# Substitutions in a nanobody against a Methylobacteriaceae DNA-binding protein

Target, a DNA-binding protein from Methylobacteriaceae: MSANPQVHSPAQAPAVSSHAAVFDRIRNGLNVRVSDLAPVIGITEQGLYRAIREKRVEAISIGRAVFVPARVAAPLVGMRADAIAA

Starting nanobody: QVQLVESGGGLVQAGGSLRLSCAASGSIPSNNIMGWYRQAPGKQRELVAAITISGTSIYADSVKGRFTISRDNAKNTVYLQMNSLKPGDTAVYYCNLRYYGSGERYSYWGQGTQVTVSS

The two are predicted to dock like this:
Amino acid sequence: MSANPQVHSPAQAPAVSSHAAVFDRIRNGLNVRVSDLAPVIGITEQGLYRAIREKRVEAISIGRAVFVPARVAAPLVGMRADAIAA
Amino acid sequence: QVQLVESGGGLVQAGGSLRLSCAASGSIPSNNIMGWYRQAPGKQRELVAAITISGTSIYADSVKGRFTISRDNAKNTVYLQMNSLKPGDTAVYYCNLRYYGSGERYSYWGQGTQVTVSS
Repeated sequence: MSANPQVHSPAQAPAVSSHAAVFDRIRNGLNVRVSDLAPVIGITEQGLYRAIREKRVEAISIGRAVFVPARVAAPLVGMRADAIAA
Repeated sequence: QVQLVESGGGLVQAGGSLRLSCAASGSIPSNNIMGWYRQAPGKQRELVAAITISGTSIYADSVKGRFTISRDNAKNTVYLQMNSLKPGDTAVYYCNLRYYGSGERYSYWGQGTQVTVSS
């Protein structure tokens, strides 16, 4: 049976609403926690921290939390830079 | 929309190398992320590596230092160079292209290419 929706693949995460919140945060120009961004890209937190440590992904620390700025996160989720609010 | 065609899979001895290619065709968005996922029998599909249009790459810990993702934007093609292959890398490898536009998430998958690493 070919009842699949055209918008998303079968590999879409079960918690679609939590991923939508991350996309909304990026679209609004807000920093995103590594712990929230990693599952949206489909990698472990350890993998994303490694990319940050190796200077392939820019990040900032606020207290003990590590964040990825929206401009950096957008391409990692396939979002155009001009889709980010000012 | 977007069609993805993988190639380069096959049988290789442990310690060997393979290079996977994935060509994207159709209406390809100007901003996207391409990547490779893999799925072994009875396991969940997992991200192996992904790369943005500007060349920023991310990798699963299990392949760090052994696999290299790259892309040729003129050809809309992504590559995965796999070195020092281990039997645990045996899986079907799927190409993926994702983008976000106008509040919607879009994801496209290839048919997959089998990689088998013999001991």

The target's site combines helical residues, including Phe23, Ile41 and Pro75 to Val77, with loop residues, including Ile43, Arg56 and Gly78 to Arg80. Numbering is sequential along each chain, and substitutions are always in the nanobody.

All structures and effects here are computational: a prediction, not an assay, decides each outcome. Each round is compared with the working design, the best so far.

## Round 1: threonine in place of Ser57, arginine in place of Tyr100

Do you think these push affinity up or down?

Prediction: Down. In CDR2, Ser57's backbone hydrogen-bonds to target Arg56. In CDR3, Tyr100 packs against target Phe23 and Met79, hydrogen-bonds to Arg27 and pairs backbones with Gly78. The variant has no reliable pose, so its contacts are unknown.

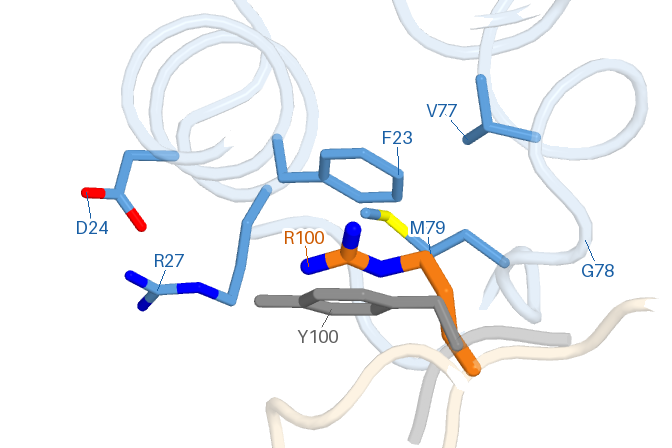
Arg100 (orange) replacing tyrosine (gray), overlaid on the earlier pose near target Phe23, Arg27 and Met79 (blue). Throughout, dashed lines are the polar contacts of just the one model drawn; only those that persist from model to model count as bonds in the text.

## Round 2: threonine in place of Ser57, tyrosine in place of Arg98

What's the likely effect here?

Prediction: Likely a loss in binding. Arg98, in CDR3, hydrogen-bonds to the backbone of target Val40 and Ile41. Tyrosine might not reproduce that, but the pose is uncertain and either substitution could be responsible.

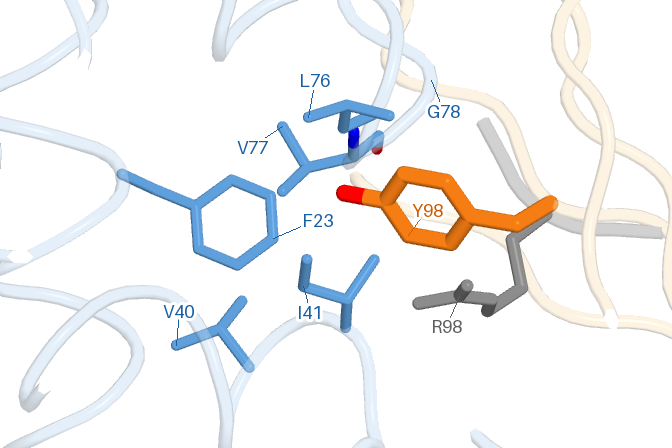
Tyr98 overlaid on the earlier pose near target Val40 and Ile41.

## Round 3: phenylalanine in place of Tyr100, threonine in place of Ser107

Is binding preserved, improved or reduced?

Prediction: Reduced. Phenylalanine lacks the hydroxyl that could bond to target Arg27, while CDR3's Ser107 has no steady contact to lose. Without a dependable pose, the cause stays open.

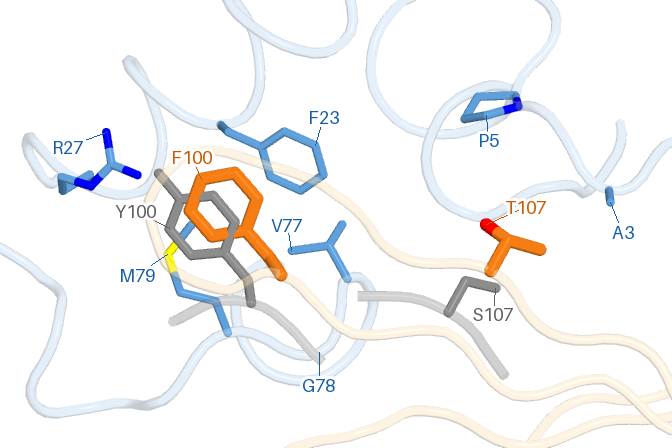
Phe100 and Thr107 with target Phe23, Arg27 and Met79.

## Round 4: serine in place of Tyr59, threonine in place of Tyr100

Can we order these without worrying about losing binding?

Prediction: No, binding likely drops. CDR2's Tyr59 only grazes the target, but Tyr100 lies against target Phe23 and Met79. Threonine may be too short to do likewise, though no clear pose emerges.

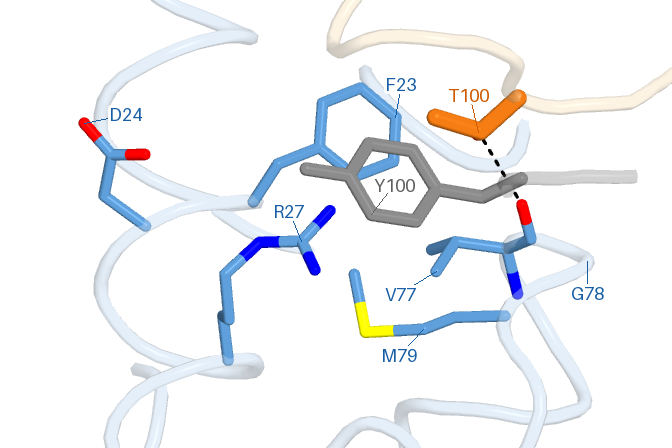
Thr100 near target Phe23 and Met79.

## Round 5: leucine in place of Ser57, arginine in place of Tyr100

Would you expect affinity to go up or down?

Prediction: Down. Arg100 returns with a bulkier residue beside target Arg56, and the pose is again unresolved. The starting nanobody remains the working design.

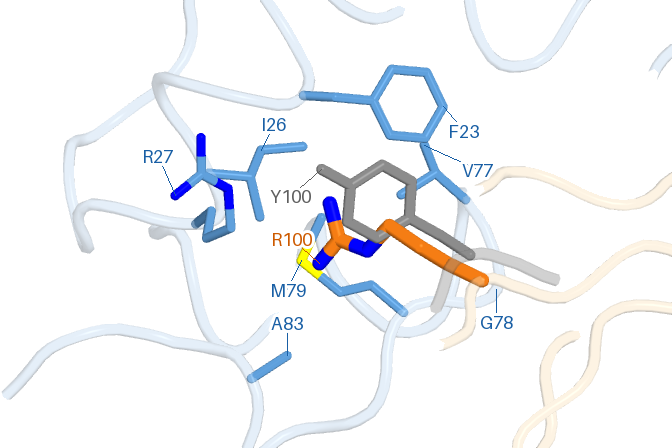
Arg100 overlaid on the earlier pose near target Phe23, Arg27 and Met79.

## Round 6: tryptophan in place of Asn31, isoleucine in place of Thr56

What is this pair likely to do?

Prediction: Likely a gain in binding. In CDR1, Trp31 gives up asparagine's hydrogen bond to the target Met79 backbone but still packs against Met79 and Arg80, whose long side chains may suit a broad ring. CDR2's Ile56, like threonine, only brushes target Arg56, Val57 and Leu76. Both substitutions carry forward.

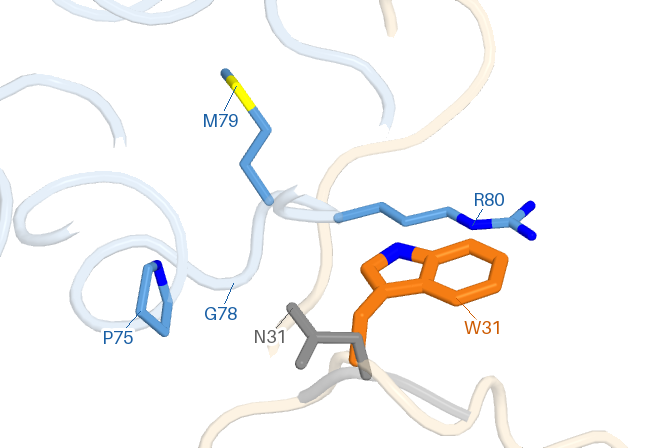
Trp31 with target Met79 and Arg80.

## Round 7: glutamine in place of Tyr99, methionine in place of Arg105

Does binding hold, improve or decline?

Prediction: It declines sharply. In CDR3, Tyr99 hardly meets target Gly78, while Arg105 rests on Phe23. The variant cannot be placed reliably, and these modest contacts do not explain so large a loss.

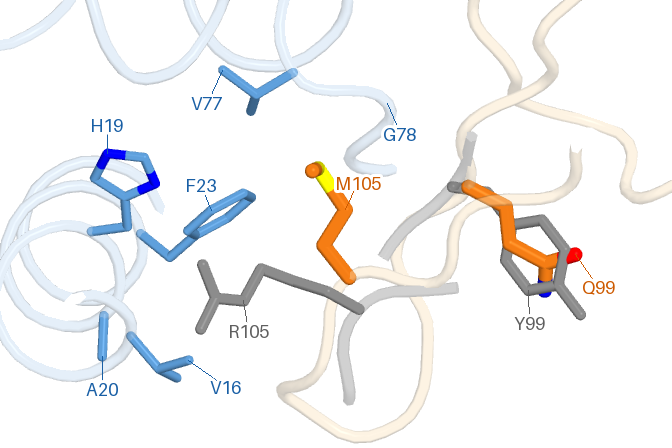
Gln99 and Met105 overlaid on the earlier pose near target Phe23 and Gly78.

## Round 8: asparagine in place of Ile33, leucine in place of Tyr100

Could we order this pair without risking binding?

Prediction: No, binding likely drops steeply. CDR1's Ile33 packs against target Leu76, which short, polar asparagine may cover poorly. Tyr100's ring goes too, and no trustworthy pose remains.

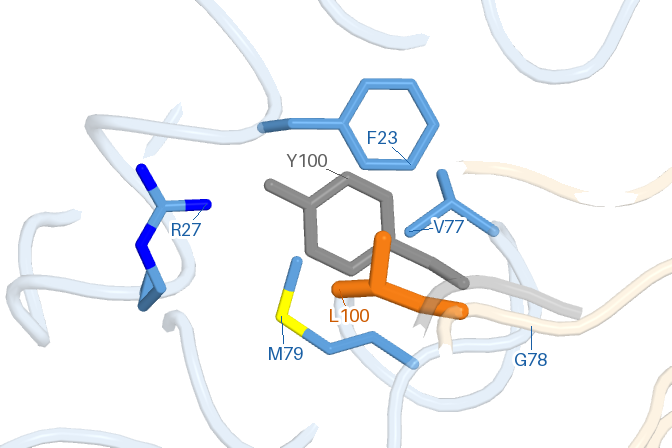
Leu100 overlaid on the earlier pose near target Phe23 and Met79.

## Round 9: phenylalanine in place of Trp31, phenylalanine in place of Arg98

Which way do you think affinity moves?

Prediction: Far down. Arg98 by now only skims the target, while Trp31 packs against target Met79 and Arg80. A smaller ring may cover them less well, but the pose is uncertain.

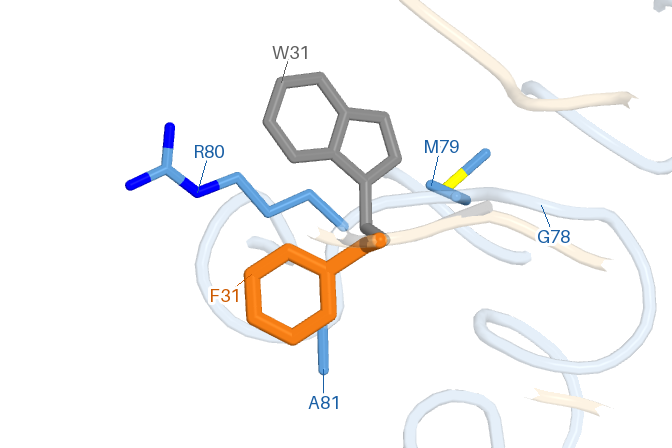
Phe31 overlaid on the earlier pose near target Met79 and Arg80.

## Round 10: arginine in place of Ile33, aspartate in place of Gly101

What effect seems likely?

Prediction: Likely a gain in binding. Arg33 keeps isoleucine's packing on target Leu76 and adds hydrogen bonds to the backbone of Ile41 and Leu76. Its greasy stem and hydrogen-donating tip plausibly explain the gain, since CDR3's position 101 makes no steady contact before or after. Both join the working design.

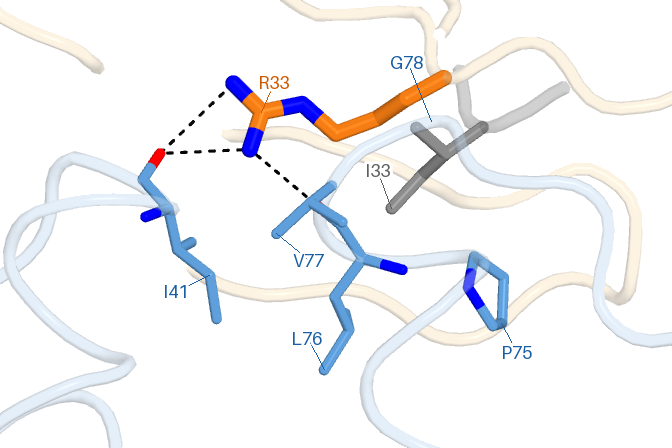
Arg33 with target Ile41 and Leu76.

## Round 11: asparagine in place of Trp31, alanine in place of Arg33

Is binding preserved, improved or reduced this time?

Prediction: Greatly reduced. The ring against target Met79 and Arg80 disappears, and alanine cannot supply Arg33's hydrogen bonds. No dependable pose shows which matters more.

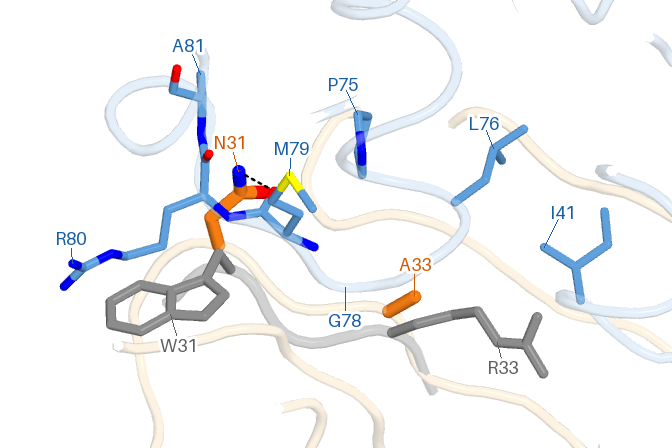
Asn31 and Ala33 with target Ile41, Leu76, Met79 and Arg80.

## Round 12: asparagine in place of Trp31, threonine in place of Ser57

Can we order these and count on keeping binding?

Prediction: No, binding likely drops sharply. Arg33 stays, yet the pose is unresolved. Losing tryptophan's packing may contribute, but Thr57, beside target Arg56, also accompanies earlier losses.

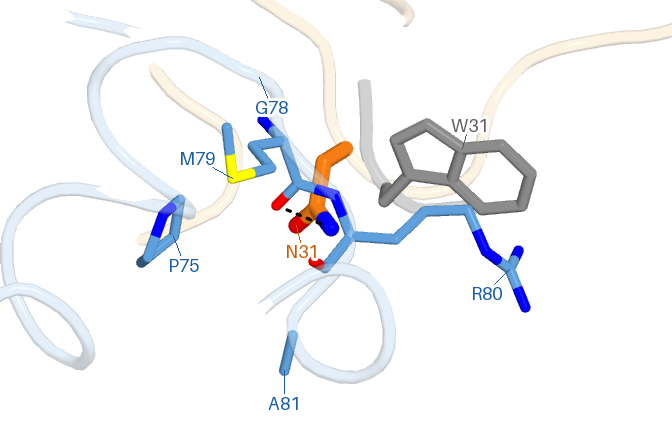
Asn31 near target Met79 and Arg80.

## Round 13: glutamine in place of Arg33, methionine in place of Glu104

In your view, does affinity go up or down?

Prediction: Far down. CDR3's Glu104 has no steady contact, so suspicion falls on position 33. Shorter, uncharged glutamine may not span target Ile41 and Leu76, though there is no reliable pose to check.

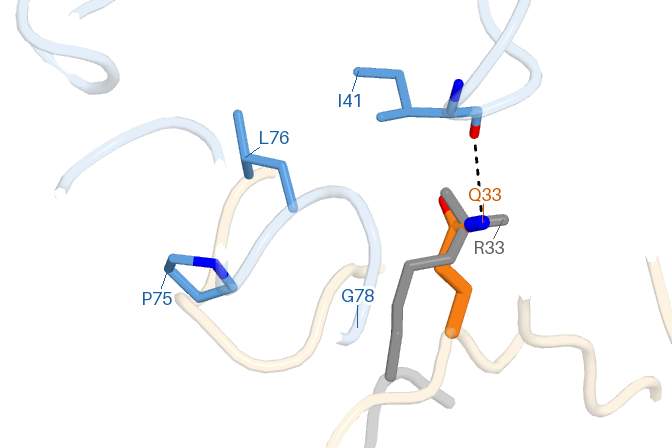
Gln33 near target Ile41 and Leu76.

## Round 14: valine in place of Ile56, tyrosine in place of Ser57

What's the likely result?

Prediction: Likely a large loss in binding. Ile56 makes only glancing contact, and Ser57 bonds to target Arg56 through its backbone. Tyrosine might crowd that approach, but the variant's placement is unclear.

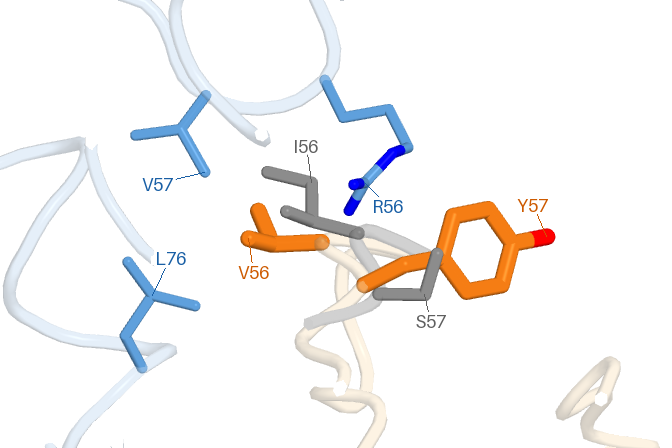
Val56 and Tyr57 overlaid on the earlier pose near target Arg56, Val57 and Leu76.

## Round 15: tyrosine in place of Arg98, arginine in place of Tyr100

Is binding maintained, improved or reduced?

Prediction: Improved. Tyr98 packs against target Val77 and Gly78, where arginine made little contact. Arg100 keeps tyrosine's packing on Phe23 and Met79 and its backbone bond to Gly78, and now packs against Gly78 too. The pose shifts, and nanobody Leu47 and Arg105 leave target Ile43 and Phe23, respectively.

Both carry forward. Each appears in earlier losses alongside a substitution at 57, so their value may depend on Ser57, on each other or on the intervening changes.

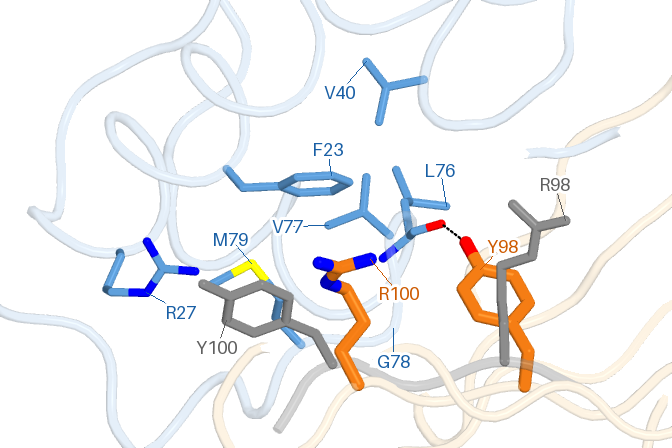
Tyr98 and Arg100 with target Phe23, Val77, Gly78 and Met79.

## Round 16: methionine in place of Ile56, lysine in place of Arg105

Can we order these without fear of losing binding?

Prediction: Yes, binding should improve. Ile56 by now packs against target Leu76, and longer, flexible methionine extends this to Val72 and Pro75. That hydrophobic coverage is the likelier cause, since neither residue at 105 makes steady contact. Both are kept.

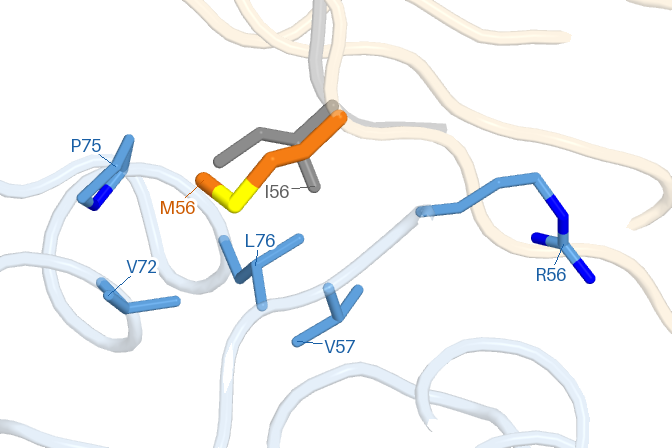
Met56 with target Val72, Pro75 and Leu76.

## What this target wants from a binder

The best design comes from round 16 and, with a confidently modelled interface, is predicted to bind far better than the start: QVQLVESGGGLVQAGGSLRLSCAASGSIPSWNRMGWYRQAPGKQRELVAAITISGMSIYADSVKGRFTISRDNAKNTVYLQMNSLKPGDTAVYYCNLYYRDSGEKYSYWGQGTQVTVSS

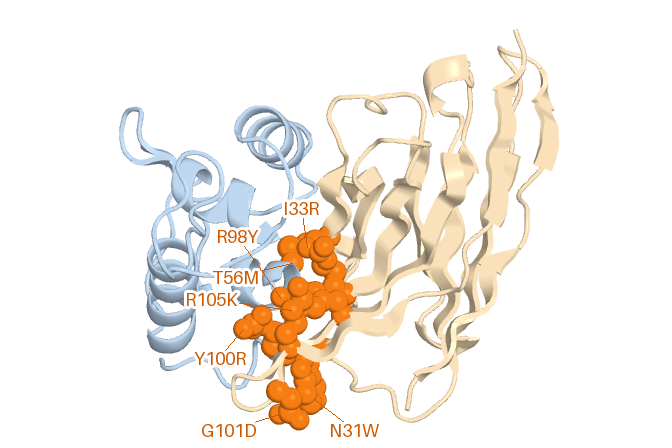
The final complex, target pale blue and nanobody pale orange, with changed side chains as orange spheres.

The predictions favor large side chains around target Pro75 to Arg80: a broad ring at nanobody position 31, arginine at 33 to reach the target backbone, and a long hydrophobic residue at 56. They favor Tyr98, which finally also hydrogen-bonds to the target Val77 backbone, together with Arg100 against Phe23 and Met79.

Unchanged residues complete the interface. Thr52 packs against target Pro75 and Leu76, Ile58 against Ile41 and Ile43, and Tyr59 against Arg56. Framework Asp61 forms a salt bridge with target Arg50, although nanobody Lys64 puts a like charge nearby.

The predictions argue against shrinking Trp31 or Arg33, enlarging Ser57, and putting phenylalanine, leucine or threonine at 100. Every substitution comes in a pair, however, so each single-position preference remains an inference.